# Nanobody variants against a sigma-70 region 4 protein

The target is the RNA polymerase sigma-70 region 4 domain-containing protein from Frigoriglobus tundricola.

Target sequence: MSARNPAALLESLLEQLPSDVRRVLVRTNGLDGRPPAGLKDVARECKMSQGHVRALIAAGEELLTDVVRLLSRQRERL

Starting nanobody, numbered sequentially along the chain: QVQLVESGGGLVQAEGSLRLSCLVSGDIFSIIFMGWYRQAPGKQREFVARIYNGGITIYADSVRGRFTISKDNSKKTLYLQMGSLQPEDTAVYYCRLLSTETYWGQGTQVTVSS

Backbone model:
């Protein structure tokens, strides 16, 4: 099944992740309708170190780059 | 304690094929993705291919259609099947694993002669 818009592609990639990683990325980026939470708050909520959360935020940026790659490929096929 | 060891590099003729392996040792939890990167002489390390824990694969445009990333969880091994190799694919290829931290292998040299 091919995703056709950014939100659907993002959701498909988030589903690939371990649940704790997905939770951090959703909270730091405000993807569940709540405002984005800060590093300290997410670390407390998820019972992780701030260093661990920082690494996962960086991983989220790589994931967003992959969404762009997927969109660019889909646009070429349209 | 976590180690990534690449193997399978070497010298190959243009249009040839090569299969790289990356063996993961140690206990790793919450893997986000694994991937291959490469660095040619005088250039920045660049992304080649990535496979997410759930199986979605992403490729750089320069290798899409020629390279295939895959994994075998029972063997704790990541693969890169490289086909239709060209001299511009010459580089040191690195395995990467992203979990709570980023882990890199030592690299394996791939040289494609014309």

All structures and binding outcomes here are computed predictions, and none comes from an assay.

## The three CDR loops

Problem 1. Relative to the starting nanobody, would N53->Y/I56->D in CDR2 be expected to raise or lower binding?

Solution. Lower it, most likely. Originally, N53 grazes target Q16, while I56 rests on target L13 and Q16 and hydrogen-bonds to Q16 through its backbone. The variant has no reliable pose. A charged aspartate plausibly suits the leucine poorly, though the tyrosine may also contribute.

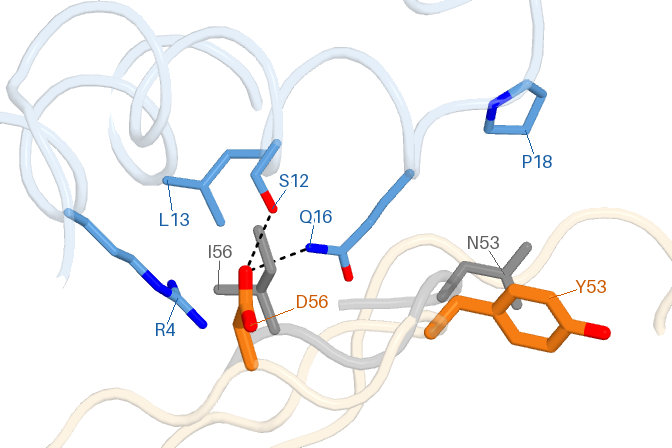
N53->Y/I56->D near target L13, Q16 and P18, with old side chains gray, new ones orange and target residues blue. These views use one predicted model apiece and draw its polar contacts as dashes; a bond that most other predictions lack is treated as absent in the text.

Problem 2. State whether S30->R/L98->M/T100->D is predicted to be favourable or unfavourable for binding.

Solution. Favourable, and this variant becomes the current lead. In CDR1, R30 keeps serine's contact with target P18 and adds a salt bridge to target D20. In CDR3, M98 covers target A55 as well as A59, while D100 lies against target H52 as threonine did. Both longer side chains may help.

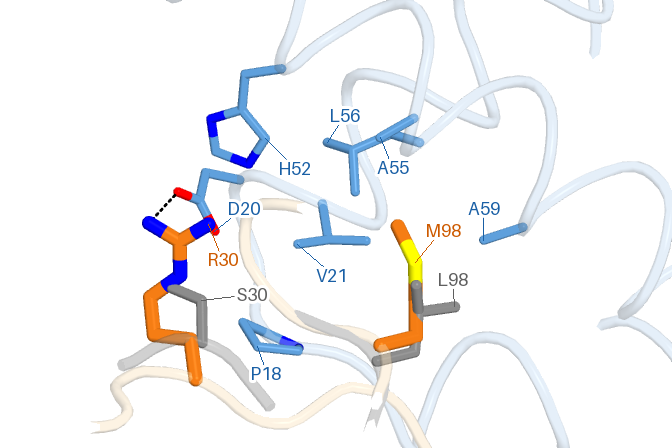
S30->R/L98->M beside target P18, D20, A55 and A59.

Problem 3. Does I56->L/I58->L in CDR2 sacrifice predicted binding strength?

Solution. Yes, a great deal. In the lead, I56 sits on target L13 and Q16, and I58 on target D66, R69 and L70. With two leucines, no dependable pose emerges. Only the branching changes, and the contacts do not explain so large a loss.

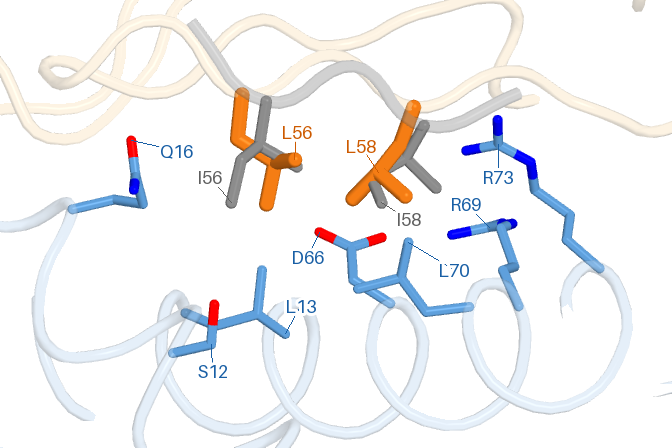
I56->L/I58->L beside target L13, Q16, D66, R69 and L70.

Problem 4. Would I32->V/I58->L/S99->G be expected to raise or lower binding?

Solution. Lower it, most likely. In CDR1, V32 keeps target V21 and adds A59, but L58 loses target R69, and the binder's Y52 loses target L17. CDR3 position 99 only skims the target with either residue. Thinner CDR2 packing or a more flexible CDR3 could be responsible.

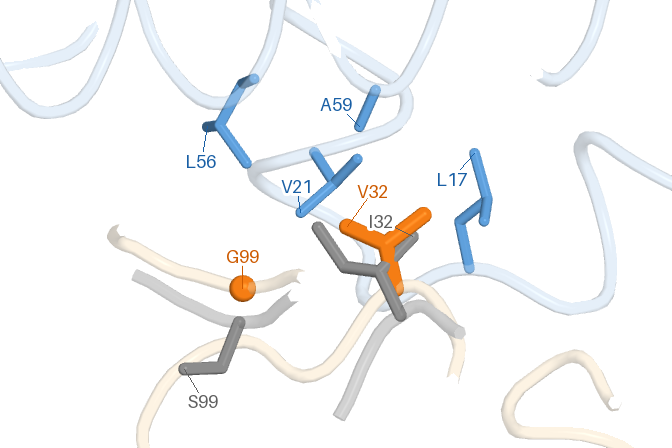
I32->V/S99->G near target L17, V21, L56 and A59.

## CDR2 and its flanking loops

Problem 5. State whether Y52->R/I56->L is predicted to be favourable or unfavourable.

Solution. Strongly unfavourable. The lead's Y52 nestles among target L13, Q16, L17, L63 and D66 and hydrogen-bonds to D66, while I56 covers target L13 and Q16. The variant cannot be placed with confidence. Arginine could pair with an aspartate, but probably replaces a ring poorly among leucines.

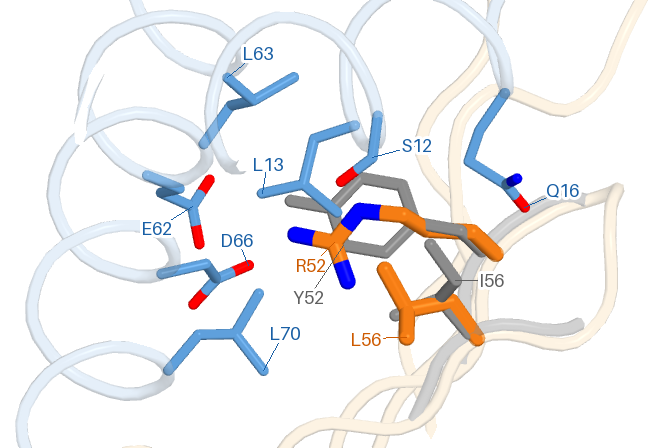
Y52->R/I56->L laid onto the lead's pose, near target L13, Q16, L63 and D66.

Problem 6. Does I56->L/M98->Q sacrifice predicted binding strength?

Solution. Yes. L56 retains target L13 and Q16, and hydrogen bonds form from the binder's 54 and 56 backbones to target Q16 and from D100 to target H52. However, Q98 keeps only A59 of methionine's two target alanines. A polar amide may suit that nonpolar patch less well, although the leucine could share the blame.

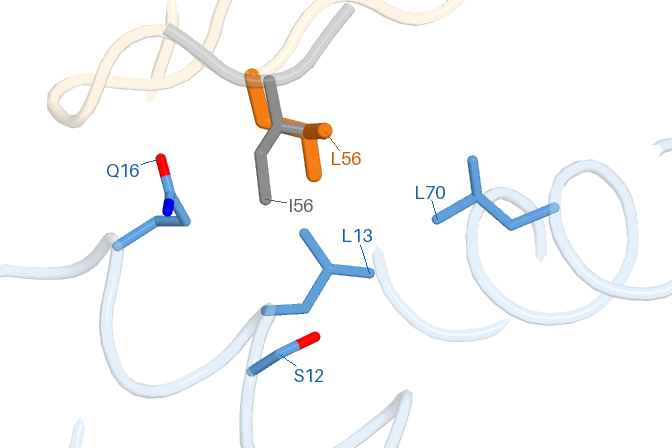
I56->L beside target L13 and Q16.

Problem 7. Would F29->S/E101->S be expected to raise or lower binding?

Solution. Raise it, most likely, making this the current lead. CDR1 position 29 has no lasting target contact before or after, and CDR3 position 101 only brushes target A55. The binder's F33 newly meets target E62, but the mutated residues' own contacts do not explain the gain.

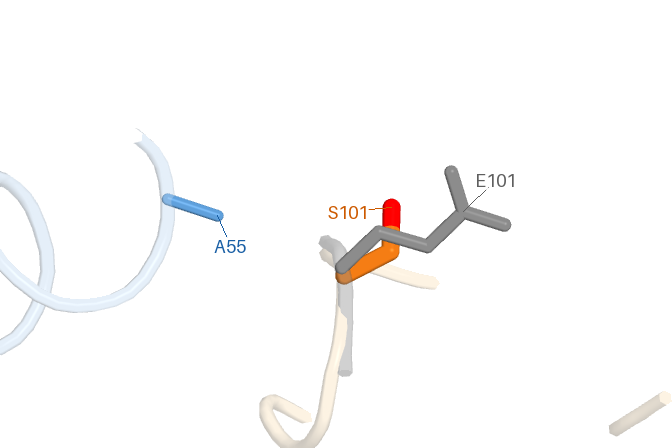
E101->S near target A55.

## Around the target's E62 and D66

Problem 8. State whether R50->K/I58->L in CDR2 is predicted to be favourable or unfavourable.

Solution. Neither; it looks neutral, so the lead stays. K50 preserves the salt bridges to target E62 and D66 without arginine's close approach to the like-charged target R69. L58 matches isoleucine's contacts. Possibly offsetting any relief, Y52 loses target Q16, and framework R64 loses its salt bridge to target E76.

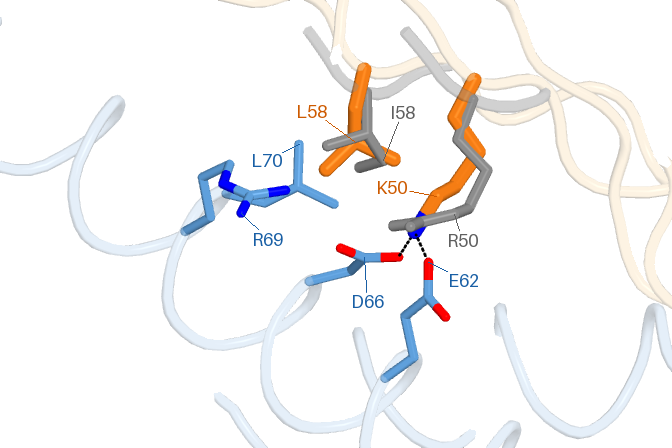
R50->K/I58->L beside target E62, D66, R69 and L70.

Problem 9. Does I32->V/R50->K sacrifice predicted binding strength?

Solution. No, it improves, and both mutations enter the lead. K50 again bridges both target acids while avoiding target R69. V32 trades firm contact with target V21 and A59 for light touches, and R30 reaches target H52. Framework Y37, F47 and R64 each lose a contact. Reduced repulsion may help, but variant 8 has the same lysine without a gain, so the cause is uncertain.

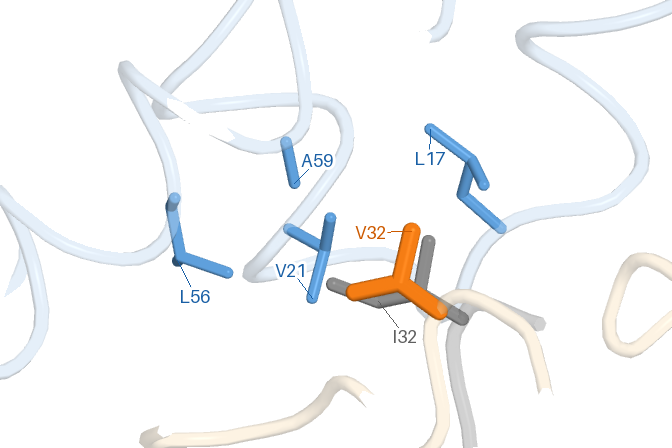
I32->V among target L17, V21, L56 and A59.

Problem 10. Would Y52->S/N53->R/D100->K be expected to raise or lower binding?

Solution. Lower it sharply, most likely. S52 keeps target L63 and hydrogen-bonds to target Q16, but gives up tyrosine's contact with target L13 and its hydrogen bond to target D66. R53 settles on target P18, K100 stays on target H52, and the binder's I58 loses target L70. The space vacated by the ring is a plausible cause, though two new positive charges complicate the reading.

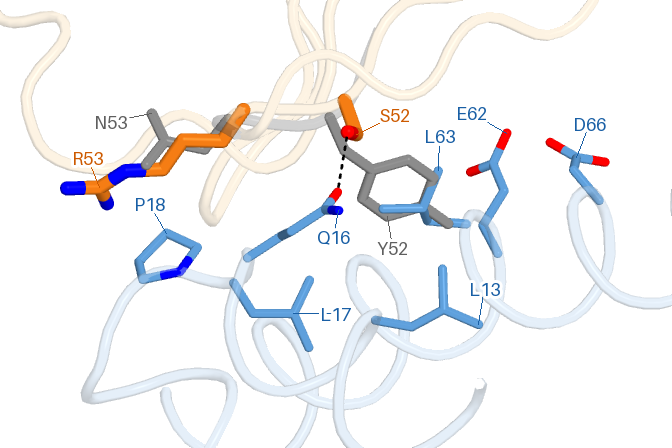
Y52->S/N53->R near target L13, Q16, P18, L63 and D66.

Problem 11. State whether I28->T/I31->V/I58->L is predicted to be favourable or unfavourable.

Solution. Favourable, and all three are carried forward. In CDR1, position 28 stays clear of the target and position 31 barely reaches it. L58 holds target D66, R69 and L70 as before. Elsewhere, R30 moves from target H52 onto V21 and M48, and D100 gains target L56, while two backbone hydrogen bonds to target Q16 disappear. The CDR1 mutations may help indirectly by reseating that loop.

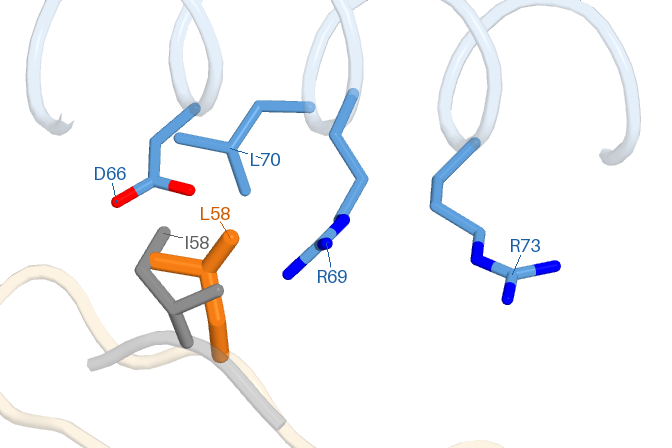
I58->L against target D66, R69 and L70.

Problem 12. Does I56->V/T102->D sacrifice predicted binding strength?

Solution. No, it improves, and this becomes the current lead. V56 rests on target L13 just as isoleucine does, and CDR3 position 102 remains out of steady contact. Valine preserves the nonpolar, beta-branched shape, but the contacts leave the gain unexplained.

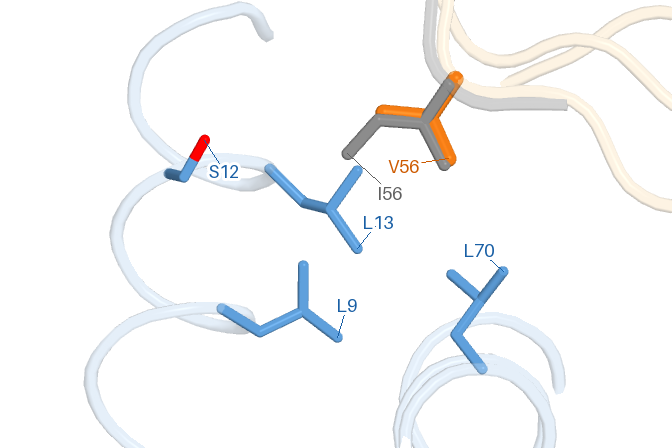
I56->V beside target L13.

## CDR1 and the centre of the interface

Problem 13. Would R30->K/Y52->K/S99->R be expected to raise or lower binding?

Solution. Lower it greatly, most likely. In the lead, R30 pairs with target D20 and lies across V21 and M48. Y52 contacts target L13, L63 and D66, hydrogen-bonding to D66 and the L63 backbone, while S99 grazes target A55 and L56. The variant finds no credible pose. Lysine at 30 conserves charge, so the new charges beside leucines at binder positions 52 and 99 are likelier culprits.

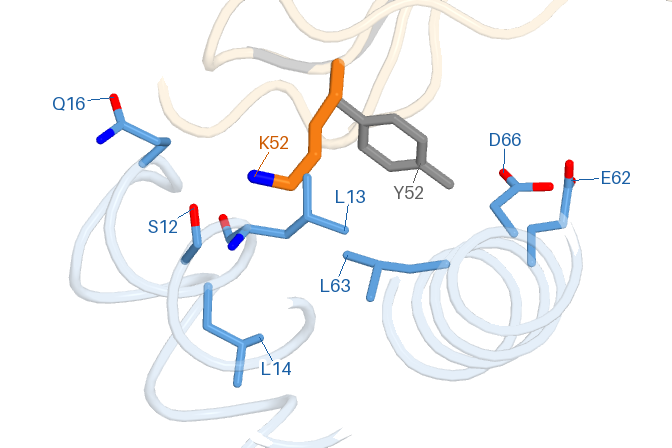
Y52->K laid onto the lead's pose, near target L13, L63 and D66.

Problem 14. State whether R30->Y/F33->K in CDR1 is predicted to be favourable or unfavourable.

Solution. Very unfavourable. Tyrosine cannot reproduce R30's salt bridge to target D20, and lysine removes the ring that rests on target E62. No trustworthy pose results. Lysine might seem a good partner for that glutamate, but the binder's K50 and R96 already serve it, so another cation may crowd the site.

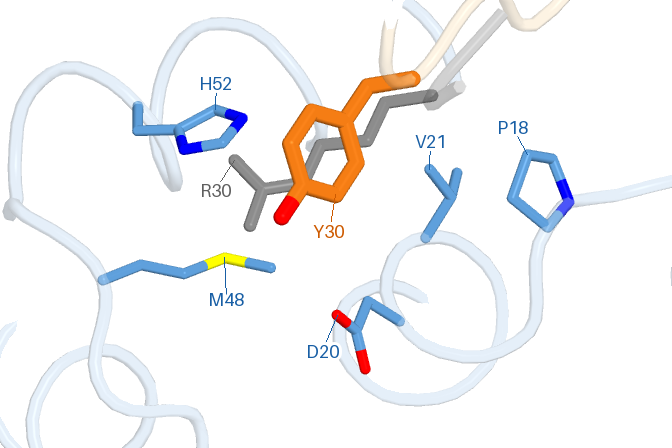
R30->Y near target D20, V21 and M48.

Problem 15. Does R30->N/S99->G sacrifice predicted binding strength?

Solution. Yes. N30 keeps target V21 and picks up H52, but loses M48 and the D20 salt bridge. G99, like serine, makes only glancing contact. K50 packs less against target D66, and D100 leaves target L56. The missing charge pair is a reasonable explanation, although the glycine also appears in the unfavourable variant 4.

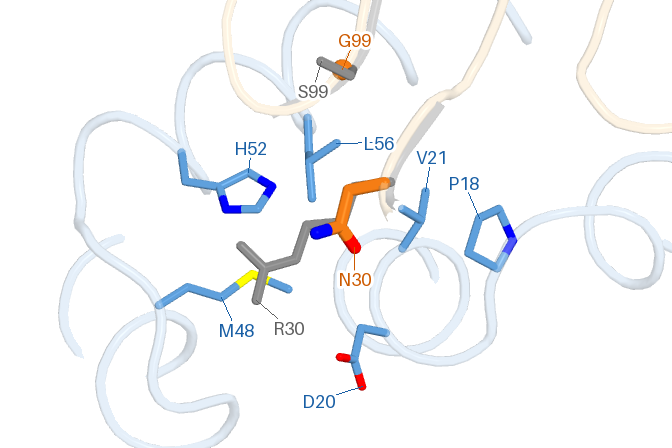
R30->N/S99->G near target D20, V21, M48, H52 and L56.

Problem 16. Would Y52->R/R96->K be expected to raise or lower binding?

Solution. Lower it substantially, most likely. The mutations replace the tyrosine that spans target L13, L63 and D66 and the CDR3 arginine that pairs with target E62. No pose is reliable. Since K96 retains the charge, suspicion falls mainly on arginine at 52, as in variant 5.

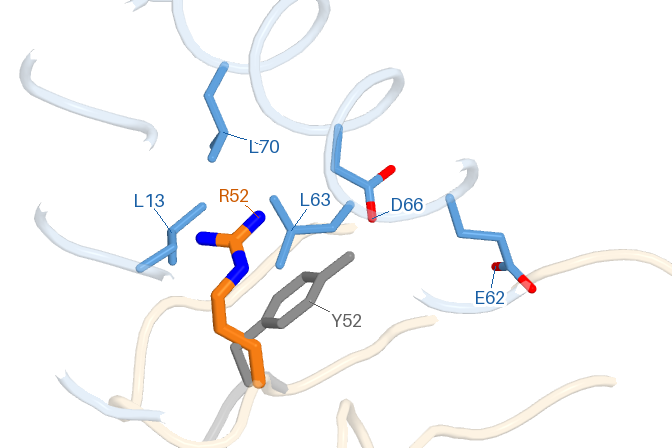
Y52->R laid onto the lead's pose, near target L13, L63 and D66.

Problem 17. State whether R30->F/Y52->M is predicted to be favourable or unfavourable.

Solution. Markedly unfavourable. Phenylalanine has no charge for target D20, and methionine has no hydroxyl for target D66 or the L63 backbone. The variant's placement is uncertain. Nonpolar bulk apparently cannot replace both residues, each of which combines packing with polar bonding.

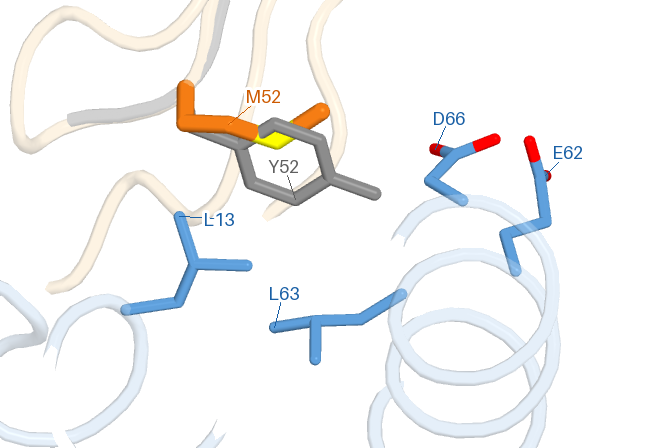
Y52->M laid onto the lead's pose, near target L13, L63 and D66.

Problem 18. Does V32->L/F33->Y/D100->P sacrifice predicted binding strength?

Solution. Yes, heavily. L32 keeps target L17 but exchanges A59 for V21, Y33 adds a hydrogen bond to target E62, and P100 keeps target L56 but loses H52. Although V56 gains target Q16, R30 slips off target V21 and M48, and Y52 loses its bond to the target L63 backbone. Larger CDR1 residues or a rigid proline may displace these neighbours.

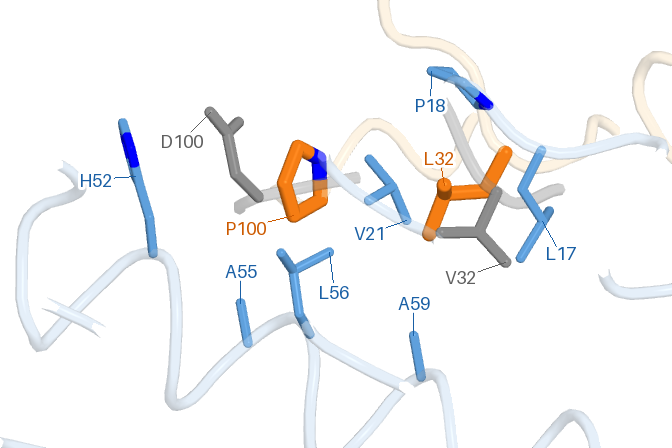
V32->L/D100->P near target L17, V21, H52, L56 and A59.

## What the target wants

The best design is variant 12, which has a confidently modelled interface and is predicted to bind far better than the start.

Final sequence: QVQLVESGGGLVQAEGSLRLSCLVSGDTSRVVFMGWYRQAPGKQREFVAKIYNGGVTLYADSVRGRFTISKDNSKKTLYLQMGSLQPEDTAVYYCRLMSDSDYWGQGTQVTVSS

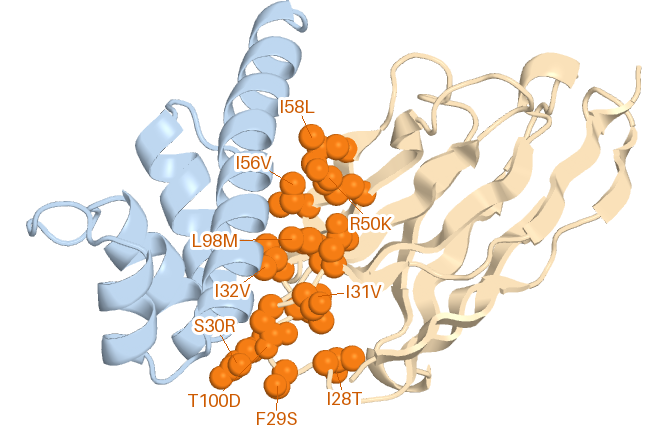
The whole final complex, with the target pale blue, the binder pale orange and side chains that differ from the start as orange spheres.

Every variant combines mutations, so individual preferences are inferences. The predictions favour tyrosine at binder position 52, packing between target L13 and L63 and hydrogen-bonding to D66. They also favour positive charges facing the target's acids: R30 for D20, K50 or R50 for E62 and D66, and R96 for E62.

Around these, they favour nonpolar side chains: V32 on target L17 and A59, F33 against target E62, V56 on target L13, leucine or isoleucine at 58 on target D66, R69 and L70, and M98 on target A55 and A59. The binder's D100 fits against target H52 and L56.

They disfavour replacing the binder's Y52 or R30, and warn more tentatively against aspartate or leucine at 56, glutamine at 98, glycine at 99 and added bulk at 32 and 33. An extra hydrogen bond is not expected to be worth disturbing the central packing.